# Antibody Substitutions at the NotE Carrier Domain

The target is the carrier domain of NotE, a nonribosomal peptide synthetase from Aspergillus sp. The site spans short helices and their connecting loops, where hydrophobic side chains lie among charged ones. The binder is an antibody Fv, with its heavy chain (HC) and light chain (LC) each numbered sequentially. All structures and outcomes described here are computed, not measured.

Target sequence: PPTTATEHALQQLYADVLELPIMRISMEDSFVRLGGDSIMAVRLVGAARQAGLVLDIRDVLGTARLEEQARKATPVS

Starting design: VH: EVQLVQSGAEVKKPGESLKISCKGSGYDFTRGSLGWVRQMPGKGLEWMGDIIIRGSRTYYSEKFKVQVTISADKSISTAYLQWSSLKASDTAMYYCARYAGRAKTAMSYWGQGTLVTVSS VL: DIVMTQTPLSLSVTPGQPASISCRSSQSLLHWDGFNNLHWYLQKPGQSPQLLIYEASNRFEGVPDRFSGSGSGTDFTLKISRVEAEDVGVYYCMQTSQDPITFGQGTKVEIK

Here is the predicted structure of the unmutated complex.
Amino acid sequence: PPTTATEHALQQLYADVLELPIMRISMEDSFVRLGGDSIMAVRLVGAARQAGLVLDIRDVLGTARLEEQARKATPVS
Amino acid sequence: EVQLVQSGAEVKKPGESLKISCKGSGYDFTRGSLGWVRQMPGKGLEWMGDIIIRGSRTYYSEKFKVQVTISADKSISTAYLQWSSLKASDTAMYYCARYAGRAKTAMSYWGQGTLVTVSS
Amino acid sequence: DIVMTQTPLSLSVTPGQPASISCRSSQSLLHWDGFNNLHWYLQKPGQSPQLLIYEASNRFEGVPDRFSGSGSGTDFTLKISRVEAEDVGVYYCMQTSQDPITFGQGTKVEIK
């Protein structure tokens, strides 16, 4: 389960983009492991920016777990 | 139109194997997840488990974890529920249902059900 | 496991009258963002369950506005403002806050 506001926000974004039930997205999952592809990754990065978070698409398409991406995310402002 | 069409009714004997199917159409089958729900005669609904189709990752209710296997074949947009050895207590209606869209965690679309009767 | 308790288990309603079904969970279903992981279904006689209300209060597409959901945390209510003959069946609440996903026992609604 998420433990920070950023982890919660990212979990919701994963669920929205991947069209998965939110309870199926754990902090130890990576975007690609959950079935994400490059088109979805672009959508995730864009949706995150609209939610105030900057993600590195290389991490999204790599092996970075959700919790790691949450730690690396920076505010857009 | 999103549709989930399940395989037909089955009459089996204890100890036999069975694999029932759920075919999705009207959407990208590989997006989202699909669950299986049991309804014993005259009883309520029980979640058995689900599968994230694209990643082929399965989740099981502890009650059903060793009794059934959930799988999918993405090439034919079909998910499966299977038993290696049926018991009379497996007699029930089995539904597949899709988690999708605005409902996020709700089962939004359901198949018509597959009646499985197991009797000696 | 989160236990879902529905009351009443059976309800006999004169056509055109309101009906109310309660669902109580053994743990809070409130998500950190303010939404509840509680959903309502109707299973009409001989049919598959159909989604009525998701996240406690949102009507699913095509569901008549005589159906409404309310509640938060552990206490939830489904209301039918005017029961019609087509509303007969068994109503279930379902929680998706944690595994295993669980349903209430069902409430059978009949016309008298």
């Amino acid at each position: 389960p998420p433990t920070t506001a950023t982890e919660h926000a990212l979990q919701q974004l994963y669920a929205d983009v991947l069209e998965l039930p939110i309870m199926r997205i754990s902090m130890e999952d990576s975007f690609v492991r959950l079935g994400g592809d490059s088109i979805m990754a672009v959508r995730l990065v864009g949706a995150a920016r609209q939610a105030g978070l900057v993600l590195d698409i290389r991490d999204v398409l790599g092996t970075a777990r959700l919790e790691e991406q949450a730690r690396k995310a920076t505010p857009v402002s | 139109e999103v549709q989930l069409v399940q395989s037909g009714a089955e009459v089996k004997k204890p100890g036999e194997s069975l694999k029932i199917s759920c075919k999705g159409s009207g959407y990208d089958f590989t997006r989202g997840s699909l669950g299986w729900v049991r309804q014993m005669p005259g009883k309520g609904l029980e979640w058995m488990g689900d599968i994230i189709i694209r990643g082929s990752r399965t989740y099981y209710s502890e009650k059903f974890k060793v009794q059934v296997t959930i799988s999918a074949d993405k090439s034919i947009s079909t998910a499966y529920l299977q038993w290696s050895s049926l018991k009379a207590s497996d007699t029930a209606m089995y539904y597949c249902a899709r988690y999708a869209g605005r409902a996020k965690t709700a089962m939004s679309y359901w198949g018509q059900g597959t009646l499985v009767t197991v009797s000696s | 496991d989160i236990v879902m308790t529905q009351t009443p288990l059976s309800l006999s309603v004169t056509p055109g009258q309101p009906a109310s079904i309660s669902c109580r969970s053994s743990q809070s279903l409130l998500h950190w963002d303010g939404f509840n992981n509680l959903h309502w279904y109707l299973q009409k006689p001989g049919q598959s369950p159909q989604l009525l209300i998701y996240e406690a209060s949102n009507r699913f597409e095509g569901v008549p506005d005589r159906f409404s959901g309310s509640g938060s945390g552990t206490d939830f209510t489904l209301k039918i403002s005017r029961v019609e003959a087509e509303d007969v069946g068994v109503y279930y609440c379902m929680q998706t806050s944690q595994d295993p996903i669980t349903f209430g026992q069902g409430t059978k609604v009949e016309i008298k």

Binder residues carry an HC or LC prefix, and the others belong to the target. At the start, HC I52, HC Y99, LC H31 and LC I101 cover the hydrophobic stretch from L20 to M23. Around it, HC R31 and HC R98 pair with E19, HC R54 with D37, HC R57 with D29, and HC D50 and LC D99 with R24.

## HC G32L

The HC G32L variant, in CDR-H1, ranks lower than the starting design. The glycine lies just within reach of L18, E19 and L20. With leucine, the complex cannot be modelled reliably, so there are no new contacts to compare, though a lack of room is a plausible cause. Glycine stays.

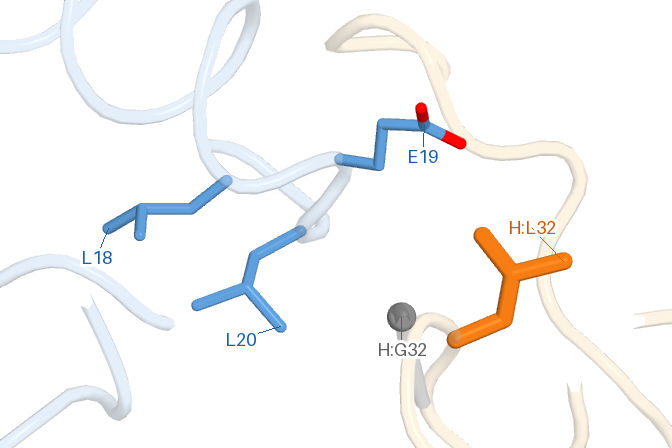
HC G32L near L18, E19 and L20, with the old side chain in gray, the new one in orange and target residues in blue. Dashes in these pictures mark polar contacts in a single prediction; a bond that most other predictions lack is treated as absent in the text.

## LC W32S

LC W32S, in CDR-L1, scores about level with the starting design. Tryptophan hydrogen-bonds to H8 and rests against H8 and A9, whereas serine keeps only the hydrogen bond. The ring's packing therefore seems to add little. The substitution is not kept.

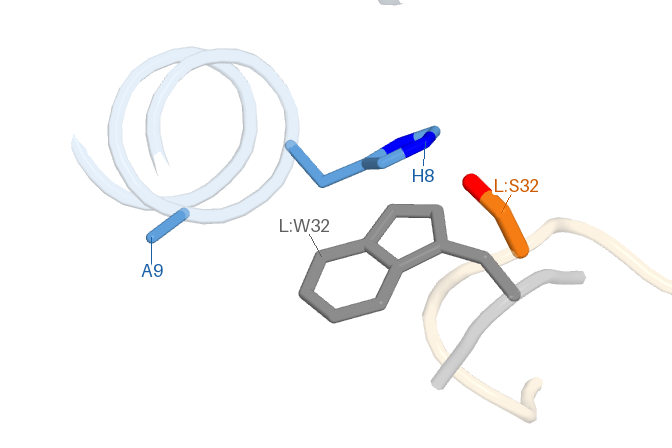
LC W32S beside target H8 and A9.

## LC D33N

LC D33N, at the next position in CDR-L1, is predicted to strengthen binding greatly. Aspartate only grazes Q12, but asparagine forms a hydrogen bond with it. LC W32 also gains a hydrogen bond to Q11, while LC I101 loses its contact with M23.

Asparagine is similar in shape to aspartate, but it is neutral and can donate hydrogen bonds. It probably suits this helix face better than a carboxylate, which must shed water without a charged partner. This variant becomes the best design so far.

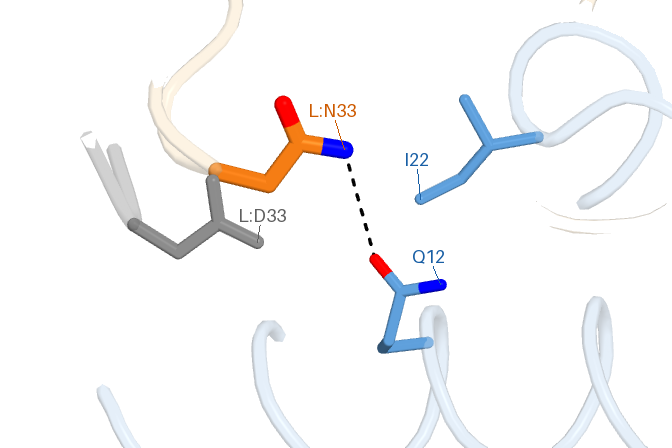
LC D33N with target Q12 and I22.

## LC N33L

Changing the new asparagine by LC N33L gives a variant that scores below the best design so far. Leucine leans on H8 but cannot hydrogen-bond to Q12. The bond from LC W32 to Q11 and the packing of HC T105 on M23 also disappear. The new nonpolar contact apparently fails to repay these losses, and asparagine is retained.

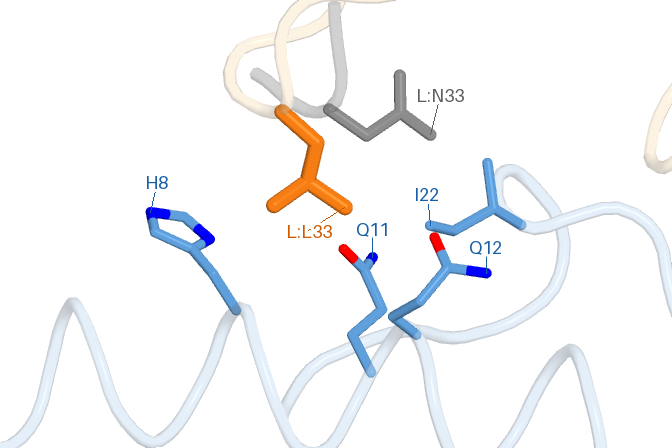
LC N33L among target H8, Q11, Q12 and I22.

## HC G55S

In CDR-H2, HC G55S leaves predicted binding essentially unchanged. Glycine makes only marginal contact with R33, L34 and G35, while serine settles against L34. The cost of placing a hydroxyl beside a hydrophobic residue may offset the added packing. Serine is not adopted.

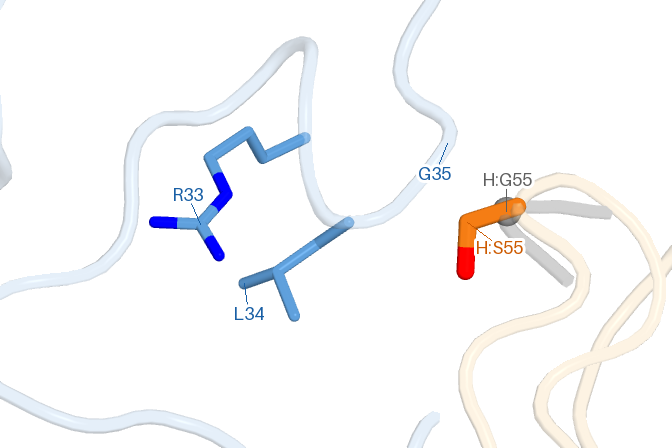
HC G55S facing target R33, L34 and G35.

## HC G55A

At the same position, HC G55A is predicted to stabilize the complex. Alanine also fits against L34, which glycine scarcely reaches, and it has no hydroxyl to satisfy. Elsewhere, HC K104 gains a salt bridge with D16 and LC I101 returns to M23, so the benefit may extend beyond the methyl group. The substitution is carried forward with LC D33N.

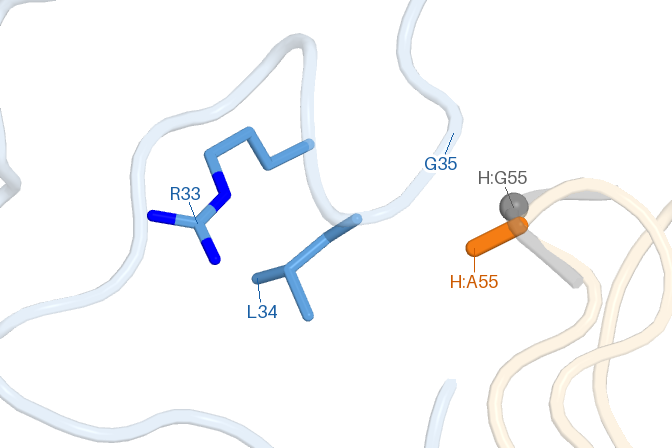
HC G55A facing target R33, L34 and G35.

## HC T105N

The CDR-H3 substitution HC T105N ranks higher than the best design so far. In that design, threonine only brushes P21 and I22. Asparagine hydrogen-bonds to the backbone of I22, and the backbone of HC G101 gains a bond to E19. The longer polar side chain seems to anchor the loop by reaching a main-chain group within the hydrophobic stretch. This variant is the new best design so far.

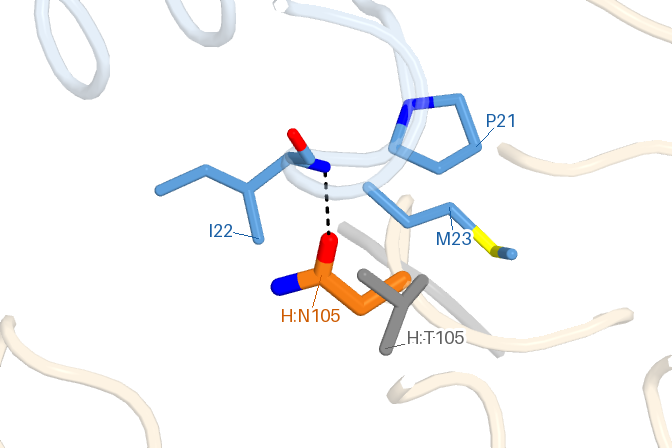
HC T105N alongside target P21, I22 and M23.

## LC N37V

LC N37V, in CDR-L1, makes no clear difference to the ranking. Asparagine sits at the edge of I22, and valine has no persistent contact with the target. The position appears peripheral, and asparagine stays.

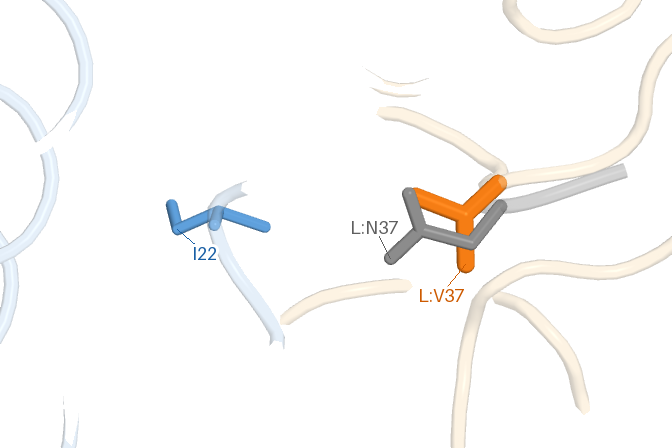
LC N37V near target I22.

## HC R31K

With HC R31K in CDR-H1, the design scores about the same as the best so far. Arginine lies against E19, forms a salt bridge with it and hydrogen-bonds to the backbone of V17. Lysine loses both polar links but contacts E19 and M40, and its charge remains near the positive R43. Those links may be worth little on balance. Arginine is kept.

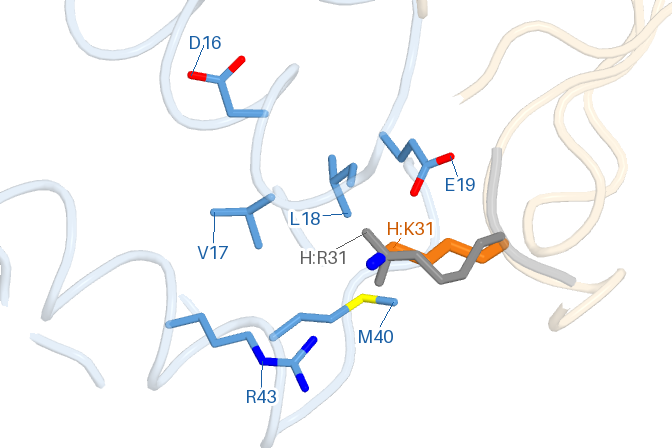
HC R31K with target V17, E19, M40 and R43.

## LC W32T

LC W32T is predicted neither to strengthen nor to weaken binding. In the best design so far, tryptophan simply rests on H8. Threonine preserves that contact and adds a hydrogen bond to the same residue. As with serine, a small polar side chain seems able to stand in for the ring, but it is not carried forward.

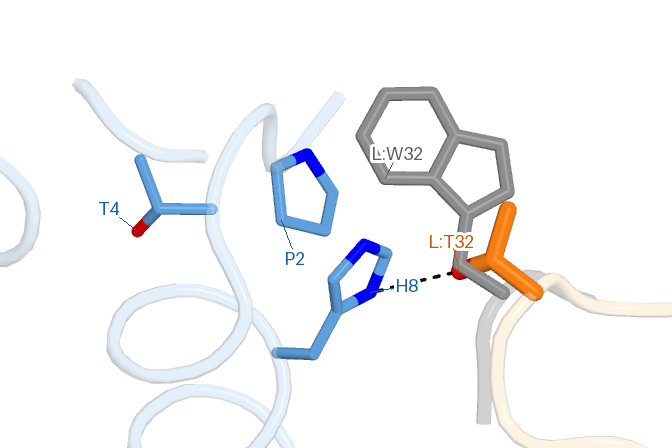
LC W32T near target P2, T4 and H8.

## HC R31Y

The HC R31Y variant ranks alongside the best design so far. Tyrosine gives up arginine's contacts with V17 and E19 and lies against M40 instead. That packing, along with the removal of a positive charge near R43, may balance the losses. Arginine again stays.

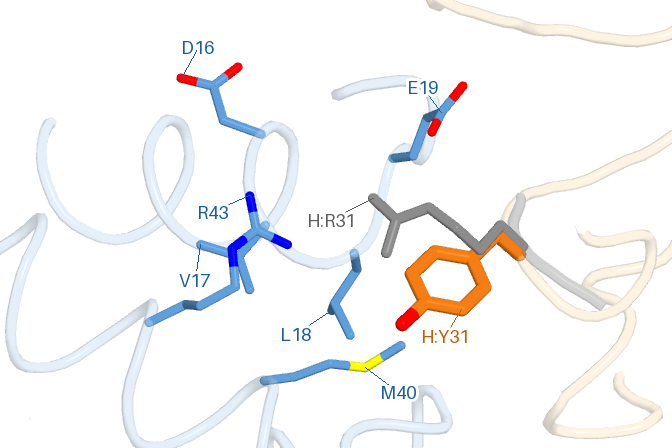
HC R31Y with target V17, E19, M40 and R43.

## HC R57I

HC R57I, in CDR-H2, leaves the predicted stability of the complex about where it is. Arginine pairs with D29 but also approaches the like-charged R33. Isoleucine removes both the attraction and the repulsion and packs against R33, apparently an even trade. The substitution is not kept.

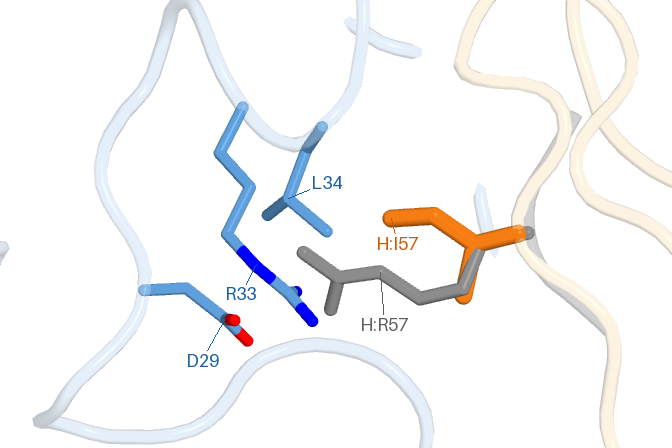
HC R57I beside target D29, R33 and L34.

## LC N33L with HC A55 and HC N105

Repeated in a design that now carries HC A55 and HC N105, LC N33L scores roughly level with the best so far. The hydrogen bond to Q12 is lost again, but leucine now touches both H8 and Q12, and LC W32 reaches A5. This extra packing may explain why the earlier penalty does not recur, suggesting that a substitution's effect depends on its background. Asparagine remains.

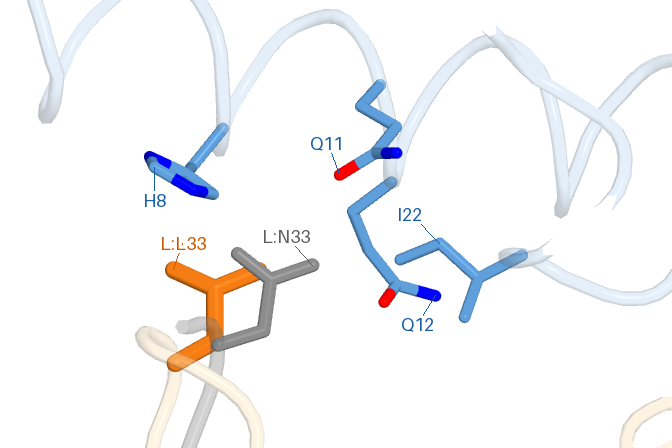
LC N33L shown with target H8, Q11, Q12 and I22.

## HC N105W

HC N105W is predicted to destabilize the complex severely. Tryptophan lies against P21 but loses asparagine's hydrogen bond to the I22 backbone. HC G101 also loses its bond to E19, and HC K104 no longer packs against L20. The bulky ring probably displaces CDR-H3, disturbing several contacts at once. Asparagine is retained.

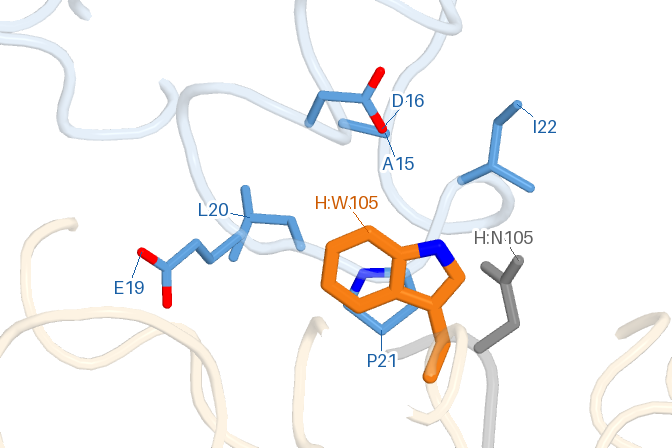
HC N105W among target E19, L20, P21 and I22.

## HC A55Y

The HC A55Y variant ranks lower than the best design so far. Tyrosine contacts R33 in place of alanine's partner, L34. Meanwhile, M40 loses its contact with HC R54 and gains one with HC R31. The ring seems too large for the space that a methyl group fills, and alanine stays.

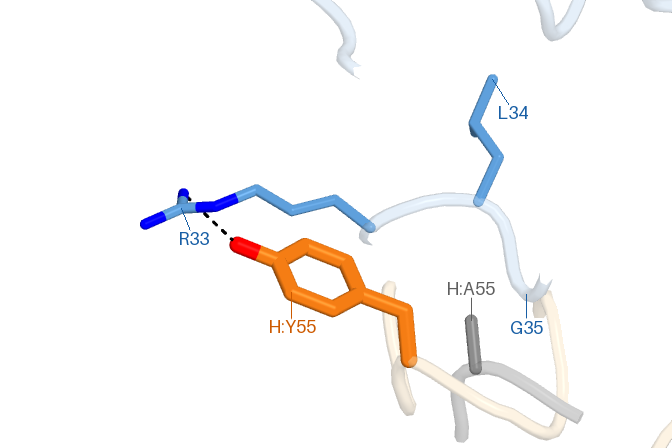
HC A55Y facing target R33, L34 and G35.

## LC D99V

In CDR-L3, LC D99V is predicted to weaken binding. Aspartate forms a salt bridge with R24, whereas valine only skims M23 and R24. HC R31 also loses its hydrogen bond to the V17 backbone. Unlike the arginines at HC 31 and HC 57, this charge is removed without new packing in return, which may explain the cost. Aspartate is kept.

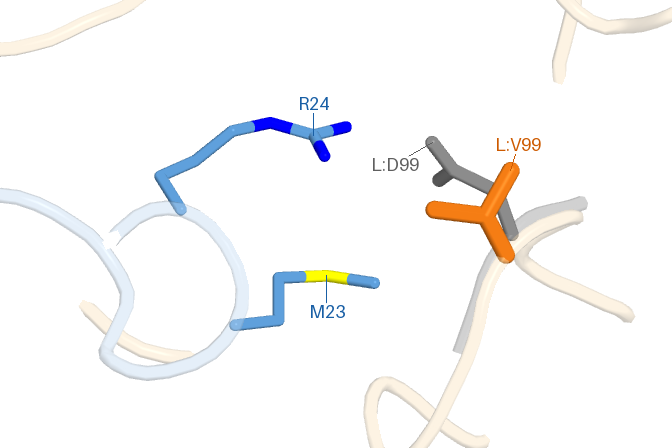
LC D99V beside target M23 and R24.

## LC D33N, HC G55A and HC T105N together

The best design overall carries LC D33N, HC G55A and HC T105N. It ranks far higher than the starting design, and its interface is predicted with confidence.

Final design: VH: EVQLVQSGAEVKKPGESLKISCKGSGYDFTRGSLGWVRQMPGKGLEWMGDIIIRASRTYYSEKFKVQVTISADKSISTAYLQWSSLKASDTAMYYCARYAGRAKNAMSYWGQGTLVTVSS VL: DIVMTQTPLSLSVTPGQPASISCRSSQSLLHWNGFNNLHWYLQKPGQSPQLLIYEASNRFEGVPDRFSGSGSGTDFTLKISRVEAEDVGVYYCMQTSQDPITFGQGTKVEIK

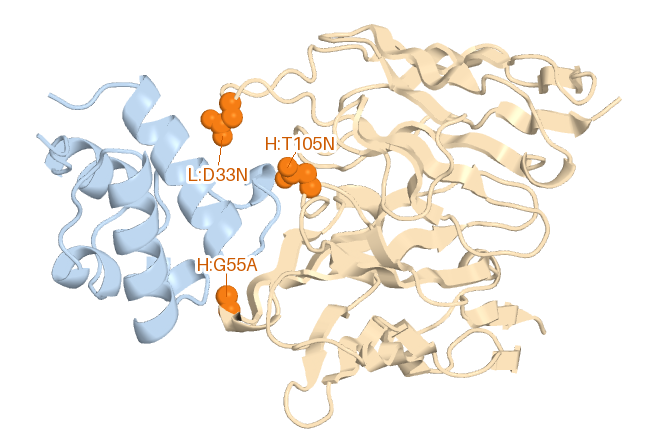
The whole final complex, with the target in pale blue, the binder in pale orange and the side chains that differ from the start as orange spheres.

## What this target wants from a binder

The predictions favor modestly sized side chains matched to specific partners. A neutral amide suits LC 33, opposite Q12, and another suits HC 105, at the I22 backbone. A small nonpolar group suits HC 55, against L34, and an acidic side chain at LC 99 complements R24.

The modelled interface also includes packing along L20 to M23 and salt bridges from HC D50 to R24, HC R54 to D37, HC R98 to E19 and HC K104 to D16, although no variant tests these binder residues directly. HC 31, HC 57, LC 32 and LC 37 tolerate the substitutions tried, so a visible contact, even a salt bridge, need not be essential.

The predictions disfavor bulky side chains at HC 32, HC 55 and especially HC 105, as well as aspartate at LC 33 and loss of the charge at LC 99. They favor filling small gaps and adding well-placed hydrogen bonds while preserving the contacts of the surrounding loop.